# Shaping a minibinder for an ArsR family regulator

A phenylalanine stands out among the alanines of a helix near the end of the target, an ArsR family transcriptional regulator from Halomicrobium. The binder is a three-helix minibinder of 93 residues. Every structure and binding call here comes from prediction, and none has been measured.

Target sequence: MDGPDSDDTAWHVVAEHDDAAALIDTLLELDPEASFTKTELSDRADVPLKSLYLNGTLDAVTELGLLEKRERDGEEPLYSVDDDSDAFAAARSFGNVTRAAASTEP

Starting binder: SLSEEEIREVEEKATELLEEMEDEFMELVEERKDISEDGFTSLILEVAKPFAEKIREALKDLPPEERRELAREVRHEMLKIFFKVMLKFRERR

Co-folded model of the target and the binder:
């Protein structure tokens, strides 16, 4: 069974696509107690739902540990941020730097 | 007030700063072959901070809507750069 490091594949997806950056930027502000459908994530990130599927963005972000997917019987899955993961912590720390670049505060 | 040309010059400056930051990150990938991922992330943050300040200064006089839009684009580009650099770091190992 080939077992390539899927983290590397997922990192590639998020590094290459604007849709992934937009999604991740949104995730850093979400309430970790809240859960969302993929449509709700698409709306919040202002990313077309089709783009999340076609580029593997949603799957990649989940595989990196930034989202946790919960399957439900007879209903579409829900997603929540995984704020305990090392990947989320790193993204949040860098995200704080990106917000400093945008800040108008003295 | 800023003209359309002056706004475009700010956008070009921000783009230049992002490219310079990425170049410095890639130099760290080449230079730091024995560092942990956590340690590398810390170096990335330290290099990024001066660039974030330079970008903030470049954007500070934009009209509010233009600044908001450009800041969002900059955040997304910085995140892409971050993940690209971390991928390169991981590929070396």
């Amino acid at each position: 069974m080939d077992g390539p490091d899927s983290d590397d594949t997922a990192w590639h997806v998020v590094a290459e696509h604007d849709d992934a950056a937009a999604l991740i930027d949104t995730l850093l502000e979400l309430d970790p107690e809240a859960s969302f459908t993929k449509t709700e994530l698409s709306d919040r990130a202002d990313v077309p739902l089709k783009s999340l599927y076609l580029n593997g963005t949603l799957d990649a972000v989940t595989e990196l540990g930034l989202l946790e997917k919960r399957e439900r019987d007879g209903e579409e899955p829900l997603y929540s941020v995984d704020d305990d993961s090392d990947a989320f912590a790193a993204a949040r720390s860098f995200g704080n730097v990106t917000r400093a670049a945008a800040s108008t505060e003295p | 007030s800023l003209s359309e040309e002056e706004i475009r010059e700010v956008e070009e400056k921000a783009t230049e700063l992002l490219e310079e930051m990425e170049d410095e990150f890639m130099e760290l990938v080449e230079e730091r072959k024995d560092i942990s991922e956590d340690g590398f992330t810390s170096l990335i943050l330290e290099v990024a901070k001066p660039f974030a300040e330079k970008i903030r200064e470049a954007l500070k006089d934009l009209p509010p809507e233009e600044r908001r839009e450009l800041a969002r684009e900059v955040r997304h580009e910085m995140l892409k750069i971050f993940f690209k650099v971390m991928l390169k770091f991981r590929e070396r190992r």

That phenylalanine is target F94. The binder's second and third helices lie against it and its neighbours, and the third also reaches a stretch of the target running from W11 to D25. Each mutant is made from the running best and compared with it. All substitutions are in the binder.

## E37F + K49R

Following E37F + K49R, how does predicted binding compare with that of the starting design?

Result: The mutant is predicted to bind better and becomes the running best. Binder E37 has no steady contact, whereas F37 rests against target D86 and A90. Replacing an acid near an aspartate with a ring that can cover an alanine plausibly helps. Binder R49 only grazes target V97, as the lysine does, though neither substitution is tested alone.

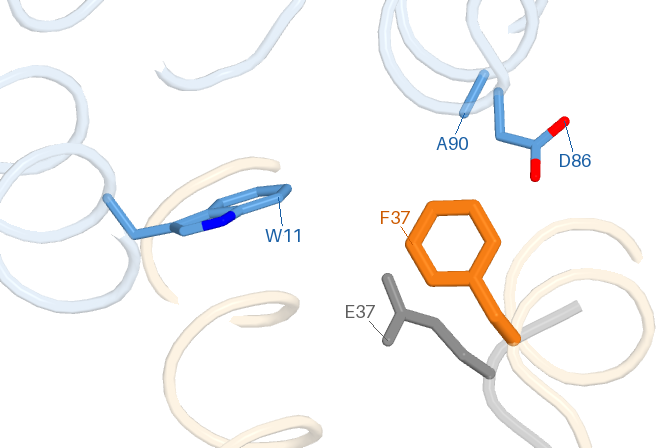
E37F beside target W11, D86 and A90, with the old side chain gray, the new one orange and the target's residues blue. These views use one predicted model apiece and draw its polar contacts as dashes; some don't hold up in repeat predictions, and the text doesn't count them.

## T41V + M78A

Does T41V + M78A give a gain in predicted affinity?

Result: Yes, modelled affinity improves, and both substitutions are carried forward. Binder V41 sits on target A90 as the threonine does, with a methyl in place of a hydroxyl, a natural match for alanine. Binder A78 keeps the methionine's contacts with target F94 and T98, and neighbouring L79 now reaches target I24. A smaller side chain may let the helices settle together, but the two substitutions share the credit.

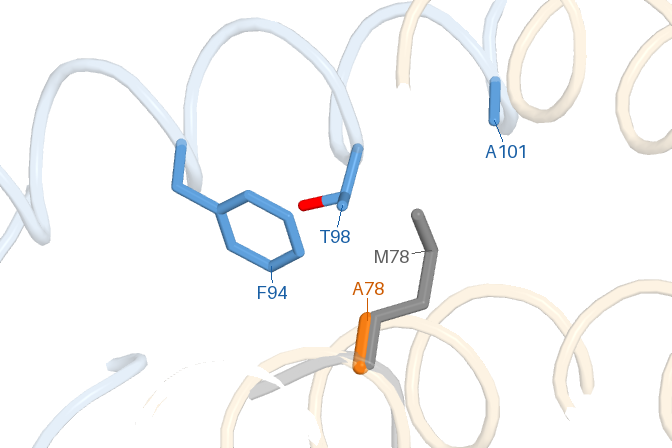
M78A with target F94, T98 and A101.

## L45A + F82S

What's the verdict on L45A + F82S?

Result: Unfavourable, with far weaker predicted binding. Binder L45 lies against target S93 and F94, which alanine hardly reaches. Binder F82 covers target A90, A91 and F94, while serine keeps only F94. Binder F37 also loses target A90. Shrinking both side chains probably leaves the nonpolar surface around the target's ring poorly covered.

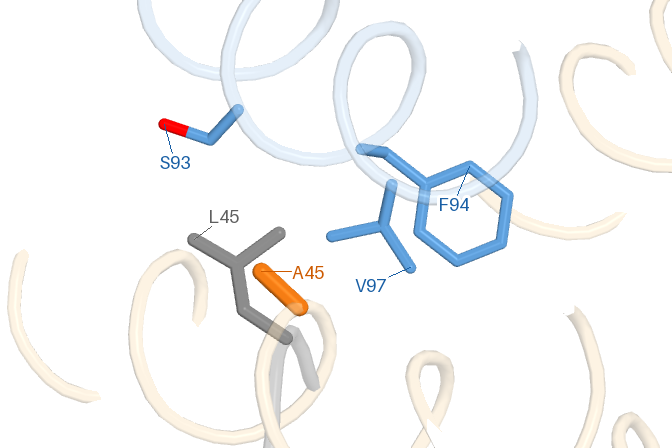
L45A with target S93, F94 and V97.

## R75H + L87G

Does R75H + L87G leave predicted affinity intact?

Result: Yes, computed affinity is about the same, so the running best stays. Binder R75 forms a salt bridge with target D25; histidine trades it for hydrogen bonds to target D25, T98 and R99. Glycine at binder position 87 gives up most of the leucine's contact with target W11 and H12, while binder F37 gains W11 and F83 gains target L66. These gains and losses may cancel.

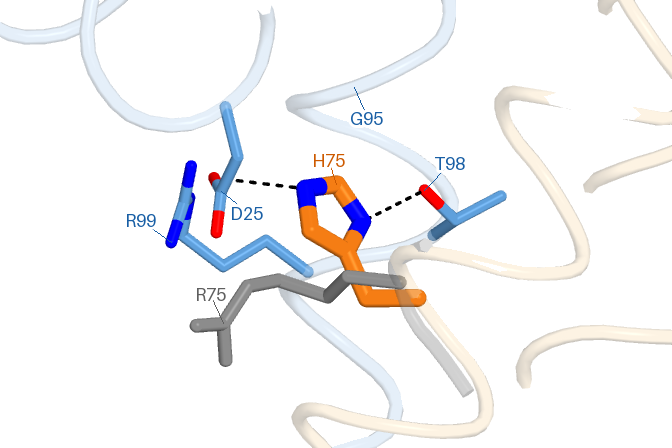
R75H with target D25, G95, T98 and R99.

## A48F + R72M

Suppose A48F + R72M were introduced. What would happen to binding in the model?

Result: It would be expected to weaken sharply. Binder A48 just brushes target F94 and V97, while F48 presses on both and on T98. Yet binder A52 loses target V97 and binder F82 loses target A91, suggesting that the ring wedges the surfaces apart. At binder position 72, methionine loses the arginine's faint contacts with target A22, A45 and D46, along with a positive charge near that aspartate.

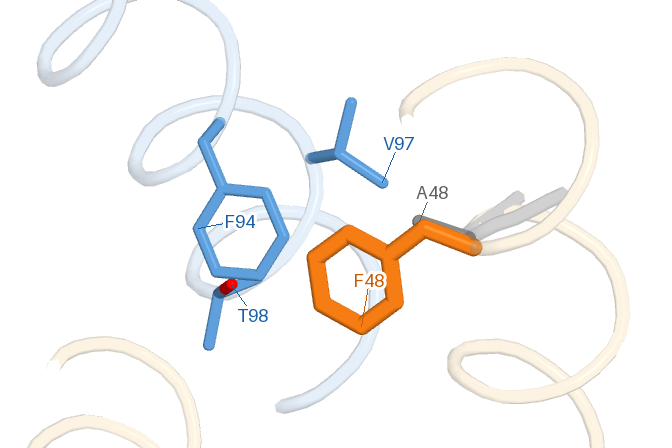
A48F with target F94, V97 and T98.

## A78M + K84I

Does A78M + K84I hurt predicted binding?

Result: Yes, modelled binding is weaker. Restoring methionine at binder position 78 adds bulk against the same target residues, F94 and T98. Binder I84 makes firmer contact with target A15 than the lysine does, but binder F83 loses that alanine. Either crowding at 78 or competition for A15 could be responsible.

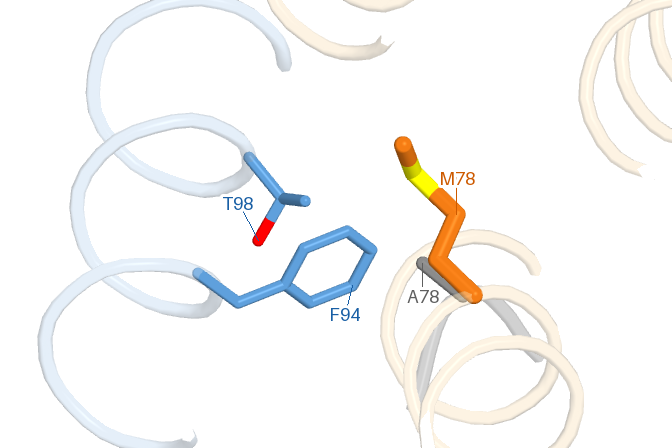
A78M with target F94 and T98.

## A71V + M86Y

Following A71V + M86Y, how does the binder compare with the running best?

Result: It is predicted to bind far worse. Both larger side chains keep their partners, binder 71 on target A102 and binder 86 on target W11. The losses lie elsewhere: binder R90 leaves target W11 and its salt bridge with D8, and binder R75 lies less closely against target D25. The added bulk may displace the third helix.

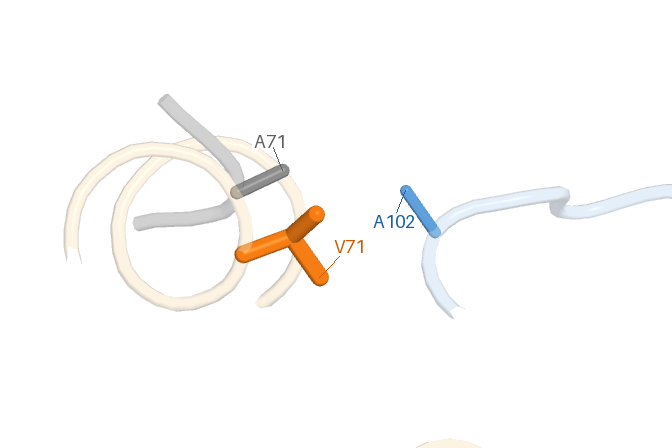
A71V with target A102.

## R67K + F82I

Is R67K + F82I expected to raise affinity?

Result: No, predicted affinity falls steeply. Binder R67 hydrogen-bonds to the backbone of target A102 and lies against T104; lysine keeps the charge but neither interaction. Binder I82 holds target F94 but loses A90 and A91, and binder I44 and L45 both slip off F94. A branched hydrophobic side chain seems a poor stand-in for the flat ring, although the lost hydrogen bond may also count.

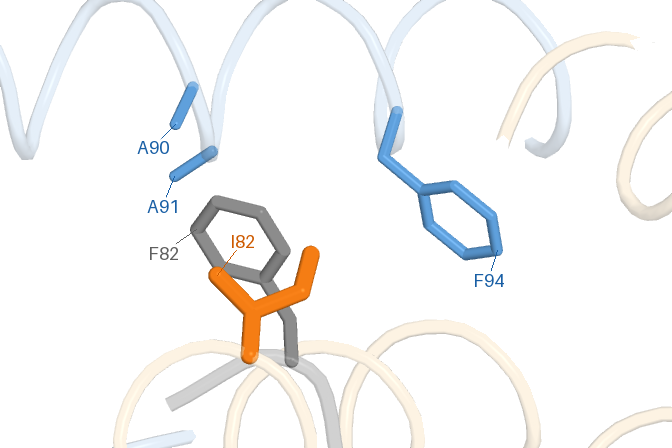
F82I with target A90, A91 and F94.

## F37I + F83V

What's the verdict on F37I + F83V?

Result: Strongly unfavourable for predicted binding. Binder F83 spans a nonpolar patch formed by target W11, V14, A15, I24 and L64, of which valine reaches only I24. Binder I37 loses target A90 and scarcely meets D86. Further along the third helix, contacts with target W11, H12 and D8 also go, so this end of the interface appears to loosen without the two rings.

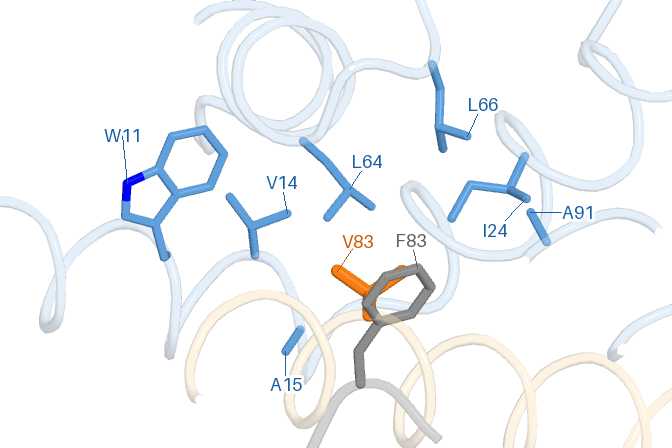
F83V with target W11, V14, A15, I24, L64, L66 and A91.

## K84H + R90S

Does K84H + R90S preserve the binder's modelled affinity?

Result: No, predicted affinity drops. Binder position 84 only skims target A15 with either side chain. Binder R90 forms salt bridges with target D7 and D8 and lies against W11, whereas serine offers just a hydrogen bond to D8. Losing a long, positive side chain beside those acids is the likelier cause.

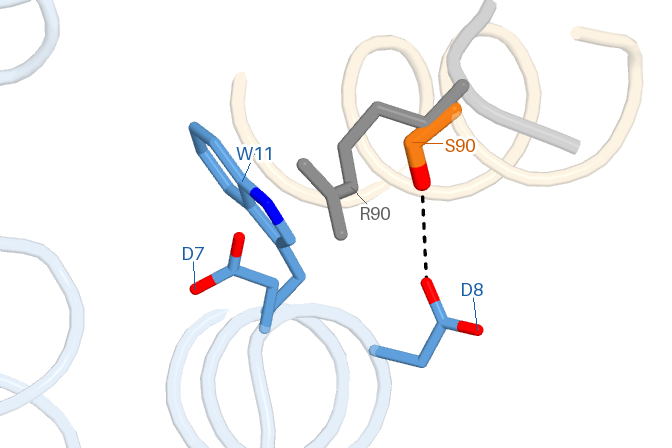
R90S with target D7, D8 and W11.

## A52V + R56I

Suppose the binder carried A52V + R56I. How would predicted binding respond?

Result: It would probably weaken. Binder V52 adds target T98 to the alanine's contacts with V97 and A101. Binder I56 keeps target A101 but loses S103, and binder R75 eases away from target D25. Arginine's length and polar tip may suit the end of the target's helix better than isoleucine does, though this pair cannot separate the two effects.

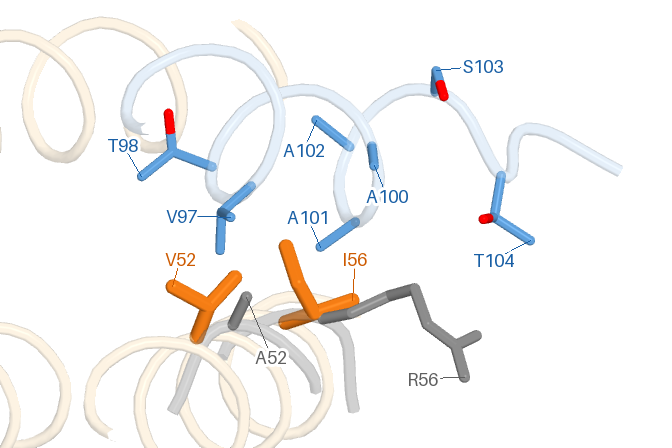
R56I + A52V with target V97, T98 and A100 through T104.

## F82H + R90Q

Does F82H + R90Q hurt binding in the model?

Result: Yes, predicted binding suffers badly. Histidine keeps a ring at binder position 82, but a smaller, more polar one that touches target F94 and misses A90 and A91. Binder Q90 loses the salt bridges to target D7 and D8 and most contact with W11. Binder L79 and M86 move onto target F94 as binder F25 leaves it, a rearrangement that apparently fails to compensate.

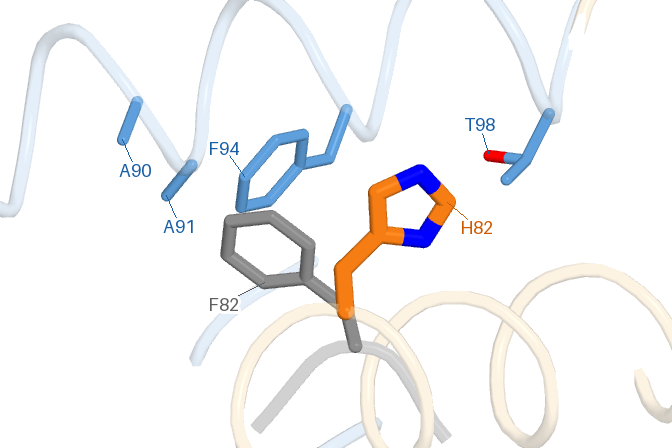
F82H with target A90, A91, F94 and T98.

## H76I + F83I

Following H76I + F83I, how does the mutant compare with the running best?

Result: Its computed binding is much worse. Binder H76 lies on target A21 and A22 and hydrogen-bonds to D25; isoleucine cannot make that bond and hardly touches the area. Binder I83 retains target W11, V14 and A15 but falls short of I24 and L64. Both losses plausibly contribute.

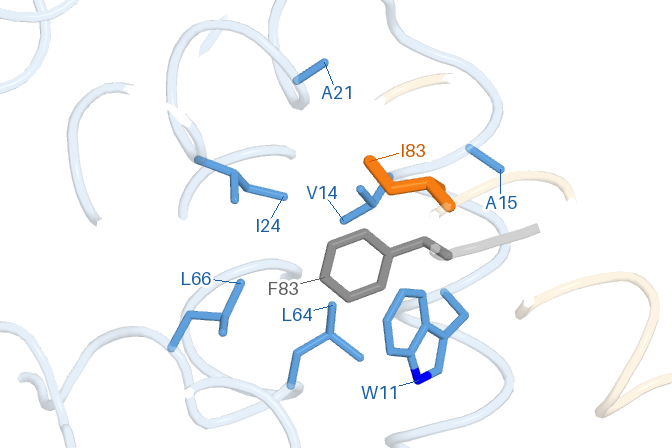
F83I with target W11, V14, A15, A21, I24, L64 and L66.

## A78F + K84T

Does A78F + K84T bring a gain in modelled affinity?

Result: No, it reduces predicted affinity. Binder F78 meets only the target residues that alanine already reaches, F94 and T98, and binder R75 packs less well on target D25. Binder T84, like the lysine, just grazes target A15. As with methionine, bulk at 78 seems unhelpful, but both of those mutants also remove binder K84.

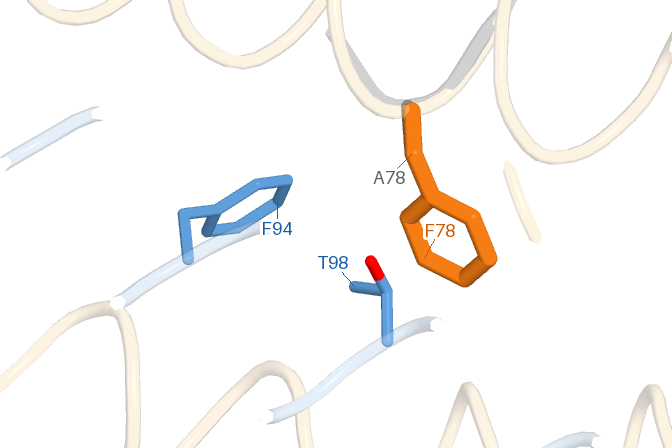
A78F with target F94 and T98.

## F83M + E91D

What's the verdict on F83M + E91D?

Result: Unfavourable, with a large predicted loss of binding. Binder M83 keeps target W11, V14, A15 and I24 but misses L64. Binder D91 loses the glutamate's light touch on target H12, and binder R75 again loosens against target D25. These modest changes do not fully explain so large a drop; a flexible chain may fill the patch less well than a rigid ring.

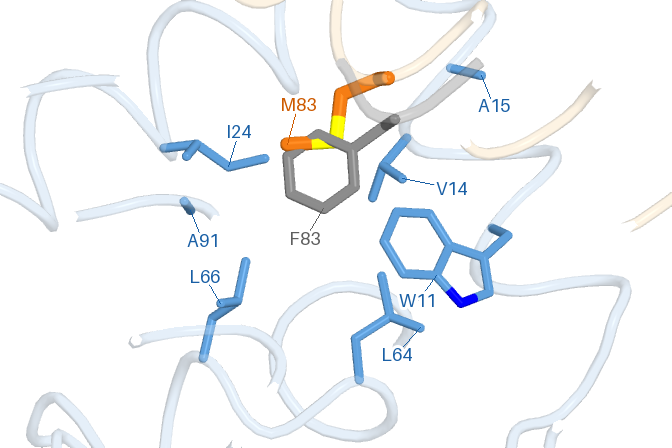
F83M with target W11, V14, A15, I24, L64, L66 and A91.

## A52V + L87G

Does A52V + L87G leave predicted affinity where it is?

Result: No, computed affinity increases, and this mutant becomes the running best. Binder V52 extends the alanine's reach from target V97 and A101 to T98 and A100. Binder G87 largely releases target W11 and H12, while binder F83 gains target L66 and A91. Since F83 reaches L66 in both G87 mutants, removing the leucine may give the ring room. The gain comes even though binder R90 loses its salt bridge to target D8 and binder R75 packs less on target D25. Each substitution has appeared with a different partner without a gain, so neither earns sole credit.

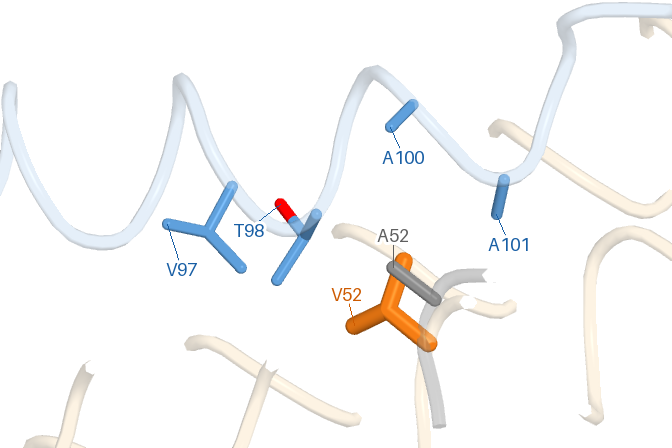
A52V with target V97, T98, A100 and A101.

## R56A + R75E

Suppose R56A + R75E were introduced. What would become of predicted binding?

Result: It would likely weaken, so the running best stays. Binder A56 keeps target A101 but loses S103, as isoleucine does. Binder E75 replaces a salt bridge to target D25 with a like charge beside it, and binder L79 loses target I24. The reversal removes a positive charge near target R99, but repulsion from D25 plausibly outweighs that relief.

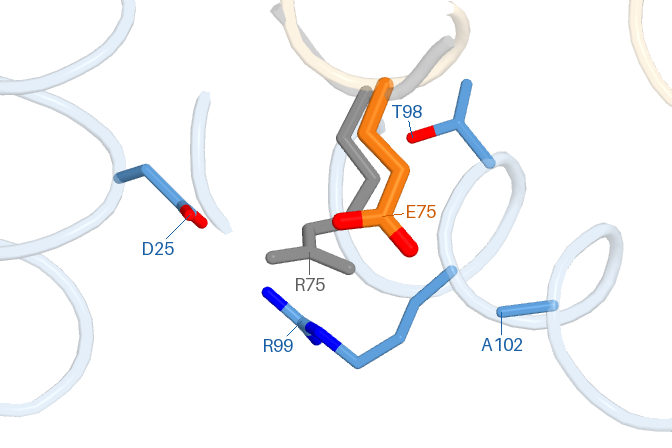
R75E with target D25, T98, R99 and A102.

## The design as a whole

The best design carries E37F + T41V + K49R + A52V + M78A + L87G. It is predicted to bind far better than the start, and its interface is modelled with confidence.

Final binder: SLSEEEIREVEEKATELLEEMEDEFMELVEERKDISFDGFVSLILEVARPFVEKIREALKDLPPEERRELAREVRHEALKIFFKVMGKFRERR

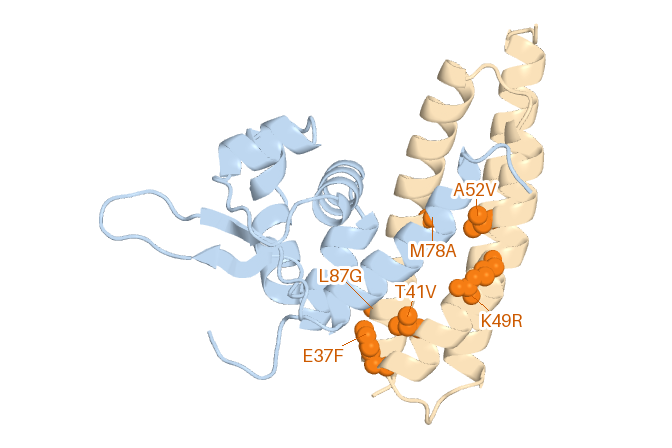
The final complex, with the target pale blue, the binder pale orange and side chains that differ from the start as orange spheres.

## What this target wants

Because substitutions come in pairs, preferences at single positions are inferences. The predictions favor phenylalanine at binder 82, over target A90 and F94, and at binder 83, in the patch around target W11, I24 and L64. Every mutant replacing either ring is predicted to bind far worse, even when the replacement is hydrophobic.

Around these rings, the predictions favor nonpolar side chains matched to the space: binder F37 and V41 on target A90, binder L45 on target F94, and binder V52 on target V97 through A101. Small residues appear to suit binder positions 48, 71, 78 and 87, and methionine seems preferable to tyrosine at 86.

At the polar edges, they favor binder H76 and a hydrogen-bond donor at 75 facing target D25, binder R56 and R67 near the target's tail, and binder R90 by target W11 and the nearby acids. They weigh against an acid facing target D25, against shortening those arginines at 56, 67 and 90, and against adding bulk where a binder alanine already lies close to target F94.